# Antibody variants against a bacterial FtsK gamma domain

The target was a bacterial protein containing an FtsK gamma domain. The binding site spanned helices and neighbouring loops, with a hydrophobic patch bordered by charged residues and a proline-rich tail. All structures were modelled, so every binding effect is a prediction rather than a measurement.

Target sequence: MLGDGQVIGATGLPEADSEGAGGESDALYDQAVRIVTESRRASISGVQRRLKIGYNRAARLIEVMEAAGIVSGPSHNGNREVLAPPPPKD

Starting antibody Fv: VH: QVQLQQSGPRLVRPSQTLSLTCAISGDPSKSLINIYSWIRQSPSRGLEWLGRTFPLLPGFNDYAVSVKSRITVNPDTSRNQFTLQLNSVTPEDTALYYCARIDFPPQAFFIWGQGTLVTVSS VL: QSALTQPASVSGSPGQSITISCTGTSSDILLMKYLSWYQQHPDKAPKVLLYEVTKRASGVSSRFSGSKSGNTASLTISGLQAEDQADYHCSSVLNGRTFVFGGGTKLTVL

A model of the two together, with the target as the first chain:
Amino acid sequence: MLGDGQVIGATGLPEADSEGAGGESDALYDQAVRIVTESRRASISGVQRRLKIGYNRAARLIEVMEAAGIVSGPSHNGNREVLAPPPPKD
Amino acid sequence: QVQLQQSGPRLVRPSQTLSLTCAISGDPSKSLINIYSWIRQSPSRGLEWLGRTFPLLPGFNDYAVSVKSRITVNPDTSRNQFTLQLNSVTPEDTALYYCARIDFPPQAFFIWGQGTLVTVSS
Amino acid sequence: QSALTQPASVSGSPGQSITISCTGTSSDILLMKYLSWYQQHPDKAPKVLLYEVTKRASGVSSRFSGSKSGNTASLTISGLQAEDQADYHCSSVLNGRTFVFGGGTKLTVL
């Protein structure tokens, strides 16, 4: 049962901070962040090819990176700057 | 599951450095884009975001313009913690200080520490 | 002045619906895209209710809903209950790099 009186079974949604939902999302976003910050290109098509995913999912990953400040918003010609450094090499 | 526990002094004199620590527990995995922030709250200004760090993208920090010249947020991944240093404090820095985490994707501050009331006074 | 403006207070009676507004003062498109809402009871840390304008955090009652129109996001609480009496804050990303909070709204349940 959820803390705010939600009806059990009505949602089926995971609890806040569920590892299942967060874990899958984090892994894919981590891969996308590495691609973009290492290549210095915030290209939807580049993310599509490297991750073998559809356009909408790649576009969403780029939008999430913009919200986190990893890339800029699109300029007049649609290009984005990569603002974050690449992660340290392991 | 992830929990944030704060520690640090409750009284700091004007012109000194305010230092607070936020310990992170219960995090079984880490992500490049986990974002940790410091936020403060006062009756006159309400909630005020101060700055953030990406522990796994070191050097990639952002700070609020109002404190940018005086603030440093430092991750310490070996100790699962991060710190706030705010230099040259004045009584206007008196506030309830929170650390918080933005869950990925960067949606909201889903996890908050318990808060530390810091008074800046002679 | 914050880039997000909220009314200082709102009130309602048990069982009613109330709406709290959060209006952006910037043309930053992300401000209304990644807007979140927090509930804060006295002496407690804020607790996230909604994120990305309309999405409920896990465990949050469906009585809480969010919407936006133009440059204003709204939190609606239906079936108002005594425990809903709290402060409510909105927050978002400003300029893609920083975060801002609204001034907060005190909800009184009459």

Binder residues are marked HC (heavy chain) or LC (light chain), and unmarked residues belong to the target. Numbering is sequential along each chain.

## Design 1: HC L32I and HC I33E

Relative to the starting design, the initial running best, HC L32I with HC I33E greatly lowered predicted affinity. In CDR-H1, HC L32 had rested against D30, V33, R34 and P87, and HC I33 against Y29 and V33. The variant could not be placed reliably. A carboxylate probably suited this nonpolar surface poorly, although the altered branching at HC 32 may also have mattered.

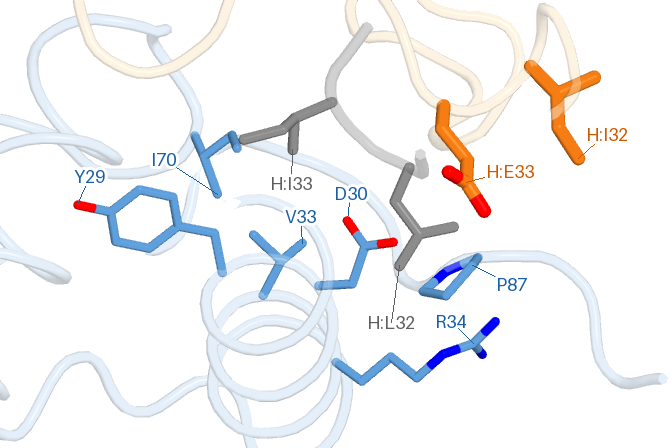
HC L32I and HC I33E overlaid on the earlier pose near Y29, D30 and V33, with old side chains gray, new ones orange and target residues blue. These views use one predicted model apiece and draw its polar contacts as dashes; the text follows the consensus of the predictions, so the two can differ.

## Design 2: HC L32R, HC D103Y and LC S58I

Introduced together, HC L32R, HC D103Y and LC S58I were a major setback for modelled binding. HC R32 traded leucine's packing for a salt bridge to D30, but approached the positive R34. HC Y103 and LC I58 gained contacts with A21 and Q6, respectively. The binder shifted, breaking the HC S31 hydrogen bond to D30 and the LC E52 salt bridge to R60, losses that may have outweighed the gains.

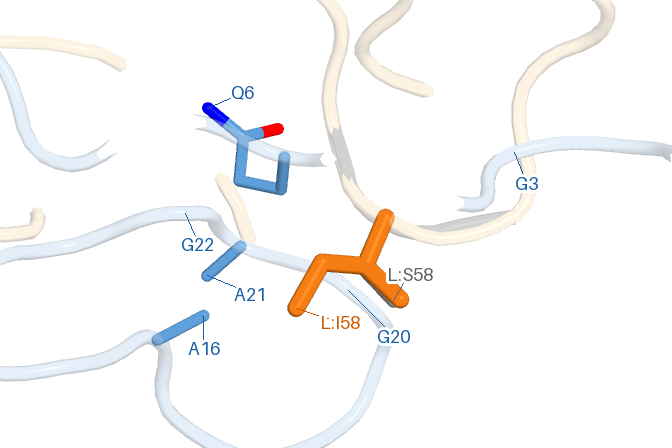
LC S58I near Q6 and A21, with the old binder overlaid on the new pose.

## Design 3: HC L56Q and HC P106S

HC L56Q with HC P106S was predicted to be highly detrimental to binding. HC L56 had only grazed P87 and P88, and HC P106 had no stable target contact. The variant's placement was uncertain, and the contacts did not explain the loss.

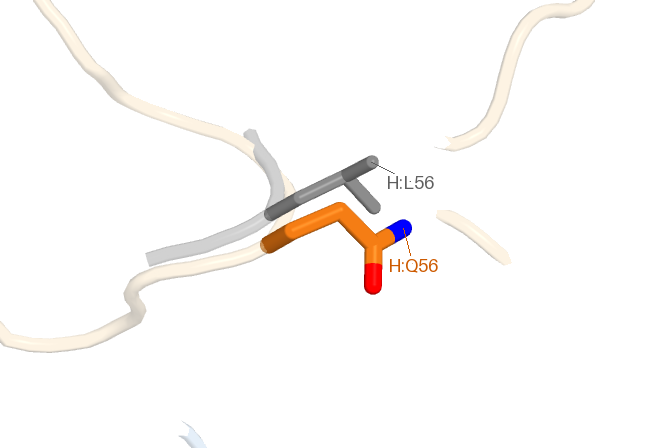
HC L56Q, with no target residue close enough to draw.

## Design 4: HC L32R, HC P105E and LC K33N

With the running best as the baseline, HC L32R, HC P105E and LC K33N sharply lowered computed affinity. HC P105 in CDR-H3 had lain against Y29 and V64, while LC K33 had formed a salt bridge with E63. No dependable complex emerged. Removing that charge pair while putting charges at two packing positions was plausibly costly.

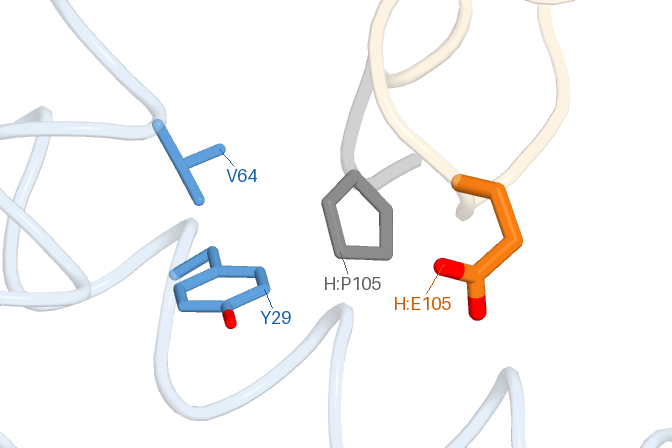
HC P105E overlaid on the earlier pose beside Y29 and V64.

## Design 5: HC P28K and HC I33W

The affinity of the HC P28K, HC I33W variant was estimated to be close to that of the running best. HC 28 stayed off the interface. The tryptophan retained Y29 and V33, reached V64, M65 and I70, and hydrogen-bonded to D30 and the Y29 backbone. The binder shifted, and HC F60 lost G69. The patch apparently had room for a large aromatic ring, but neither change was kept.

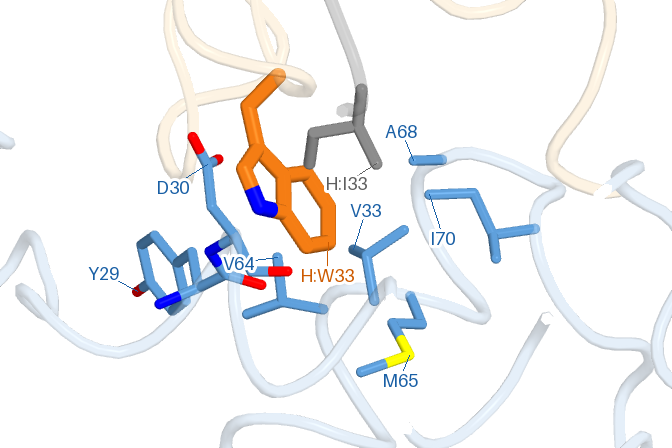
HC I33W among Y29, D30, V33, V64, M65 and I70.

## Design 6: HC I33H and HC R52T

With HC I33H and HC R52T, the binder was expected to bind far worse. It adopted a different pose, with HC H33 against P86 instead of Y29 and V33. HC T52 lacked the arginine's hydrogen bond to the A68 backbone. Threonine was probably too short to reach, and histidine perhaps too polar for isoleucine's site.

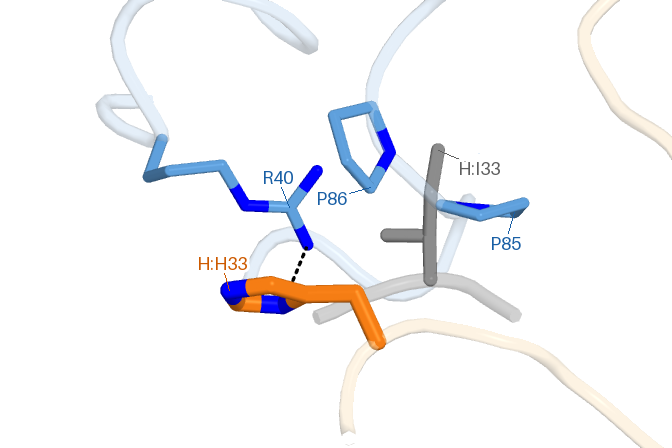
HC I33H near R40, P85 and P86, with the old binder overlaid on the new pose.

## Design 7: HC F104Y and LC R97L

After HC F104Y and LC R97L, predicted affinity fell far below the running best. HC F104 had contacted Y29 and V64, and LC R97 had leaned on G69. Burying a tyrosine hydroxyl may have been unfavourable, but the model was unreliable and neither change was tested alone.

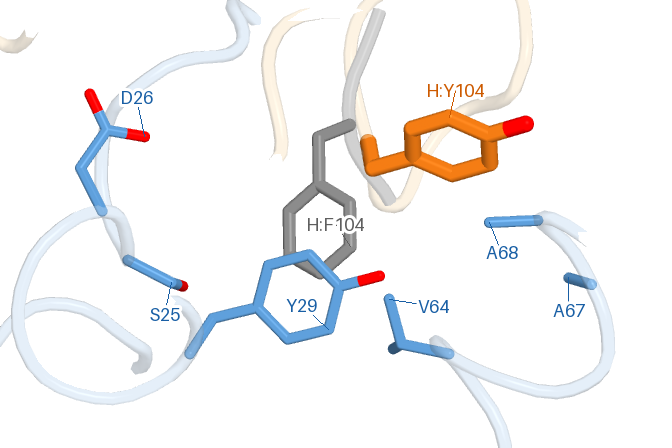
HC F104Y near D26, Y29, V64 and A68.

## Design 8: HC F60T and LC L30Y

HC F60T with LC L30Y was a large setback for predicted binding. HC F60 in CDR-H2 had spanned G69, I70, L83, A84 and P85, while LC L30 had met A67. No clear binding mode remained. Threonine probably could not cover the same loop surface, and tyrosine may have crowded A67.

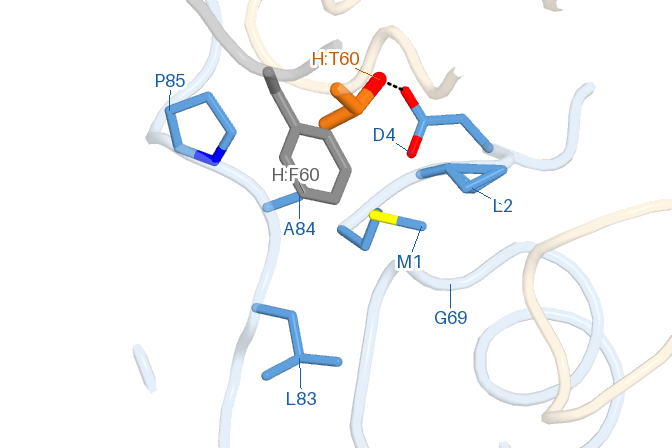
HC F60T near G69, L83, A84 and P85.

## Design 9: HC P28H, HC I33K and LC G96L

Applied together, HC P28H, HC I33K and LC G96L were predicted to be strongly detrimental. The complex was poorly defined. Lysine brought charge to a position that had faced Y29 and V33, and replacing the flexible LC G96 may have disturbed its backbone hydrogen bond with G69.

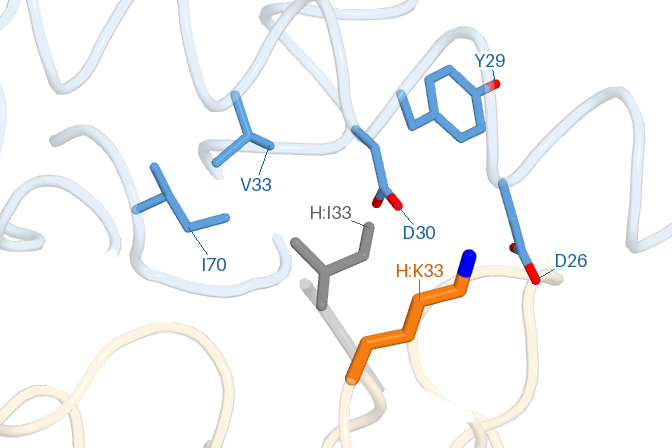
HC I33K overlaid on the earlier pose near Y29, D30 and V33.

## Design 10: HC S31H and HC F54I

HC S31H with HC F54I kept modelled affinity at about baseline. Histidine exchanged serine's hydrogen bond to D30 for glancing contact with D26 and D30, while HC 54 brushed I70 instead of A68. Elsewhere, HC I35 gained A68, HC L32 lost R34 and HC F60 lost I70. The serine's bond appeared dispensable, but neither change was retained.

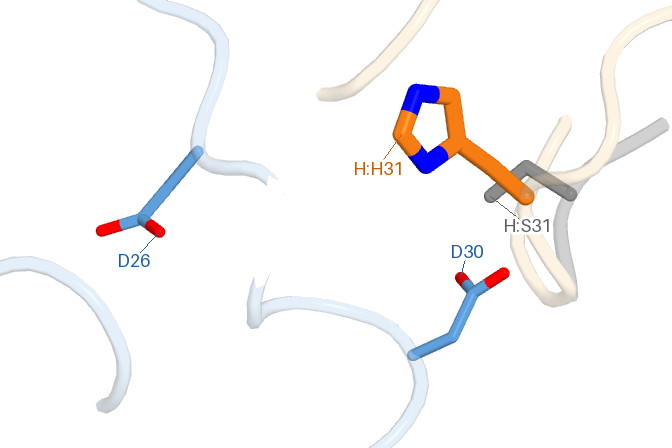
HC S31H beside D26 and D30.

## Design 11: HC S31H and HC F60E

The affinity of the HC S31H, HC F60E variant was estimated to be far below that of the running best. Its pose was unresolved. Because HC S31H had been tolerated in design 10, the likelier cause was glutamate replacing the ring that covered the nonpolar I70, L83 and P85.

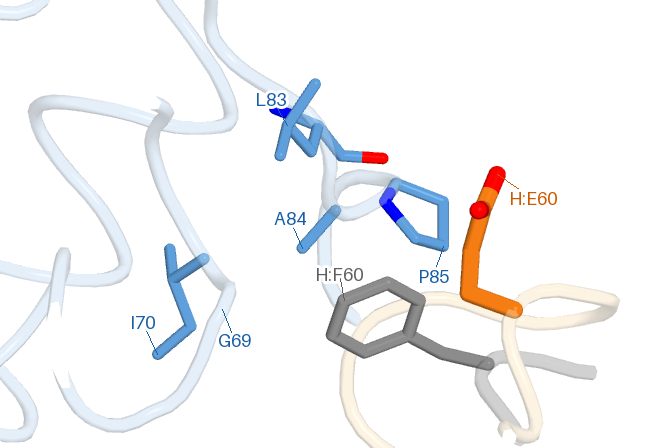
HC F60E overlaid on the earlier pose near I70, L83, A84 and P85.

## Design 12: HC P28H, HC P105L and LC R97H

With HC P28H, HC P105L and LC R97H, the binder was expected to bind better. HC L105 kept Y29 and V64 and added R60. HC H28 made no stable contact, and LC H97 only skimmed A67 and G69. As the pose shifted, HC L32 lost packing against D30, but HC F104 gained V33, M65 and I70. Fuller burial of that ring may have helped. All three changes entered the running best.

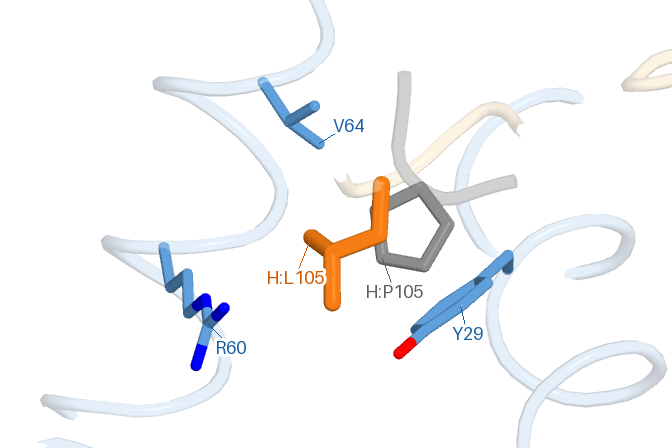
HC P105L beside Y29, R60 and V64.

## Design 13: HC Q107V and LC V93W

Relative to the new running best, HC Q107V with LC V93W lowered predicted affinity. HC Q107 had covered A67 and A68, whereas valine reached only A67. LC W93 touched A67 more lightly than the valine it replaced. HC F104 lost V33 and I70, and HC L105 lost R60. The bulky tryptophan may have displaced CDR-H3, and both changes were dropped.

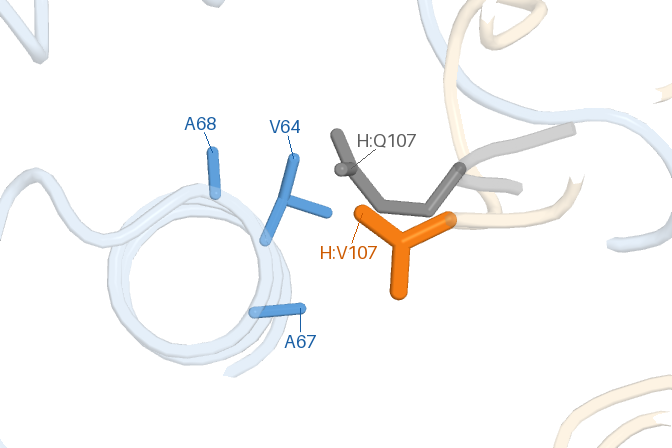
HC Q107V near V64, A67 and A68.

## Design 14: HC F110A and LC H97R

Introduced into the running best, HC F110A and the reversion LC H97R were an improvement for predicted binding. Neither residue at HC 110 contacted the target steadily, and LC R97 grazed G69 and L83 rather than A67 and G69. The pose moved, but these faint contacts did not explain the gain. Both changes were carried forward.

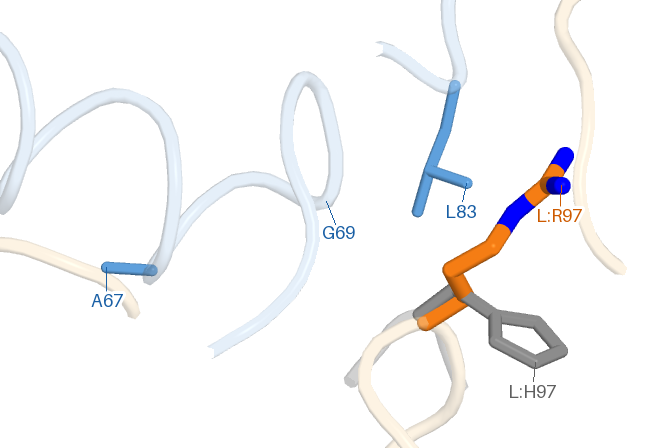
LC H97R near A67, G69 and L83.

## Design 15: HC L105S and HC P106S

HC L105S with HC P106S was predicted to be beneficial for binding. After the preceding shift, HC L105 had only brushed G23. HC S105 sat against Y29 and formed a backbone hydrogen bond with R60, while HC 106 exchanged faint contacts with R60, V64 and A67 for a light touch on L13. The pose shifted again: HC L57 gained P85, although HC D103 neared the like-charged D26 and LC K33 lost packing against E63. The small serines may have let CDR-H3 settle differently. Both were kept.

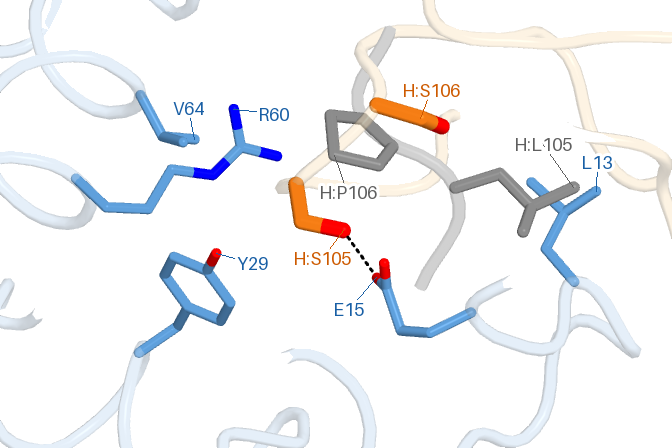
HC L105S and HC P106S near L13, Y29, R60 and V64, with the old binder overlaid on the new pose.

## The resulting binder

Design 15 was the best overall, with predicted binding far better than the start. Its net changes were HC P28H, HC P105S, HC P106S and HC F110A.

Final sequence: VH: QVQLQQSGPRLVRPSQTLSLTCAISGDHSKSLINIYSWIRQSPSRGLEWLGRTFPLLPGFNDYAVSVKSRITVNPDTSRNQFTLQLNSVTPEDTALYYCARIDFSSQAFAIWGQGTLVTVSS VL: QSALTQPASVSGSPGQSITISCTGTSSDILLMKYLSWYQQHPDKAPKVLLYEVTKRASGVSSRFSGSKSGNTASLTISGLQAEDQADYHCSSVLNGRTFVFGGGTKLTVL

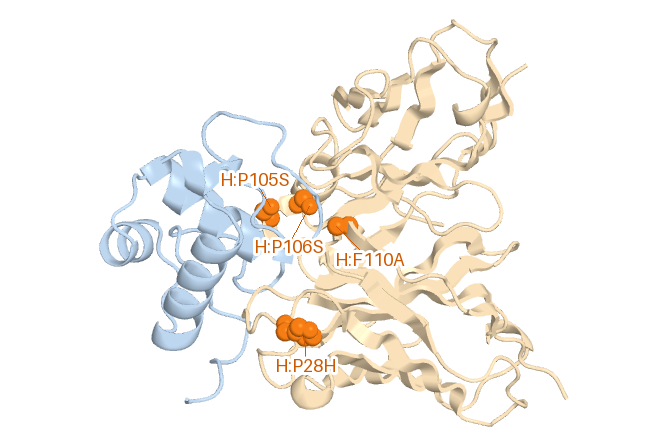
The final complex, with the target pale blue, the binder pale orange and side chains differing from the start as orange spheres.

The predictions favoured hydrophobic side chains at the centre: HC L32 and HC I33 around V33, HC F104 among Y29, V33, V64, M65, A68 and I70, and HC F60 against I70, A84 and P85. Around them, LC K33 and LC E52 paired with E63 and R60, while HC R52, LC G96 and LC S58 hydrogen-bonded to the backbone at A68, G69 and G12. Serines at HC 105 and HC 106 were favoured as a pair alongside HC A110, which ultimately contacted T11.

The predictions disfavoured designs with charge at HC 32, HC 33, HC 60 or HC 105, or without phenylalanine at HC 60 or HC 104. Because changes always came in groups, these single-position preferences remain inferences.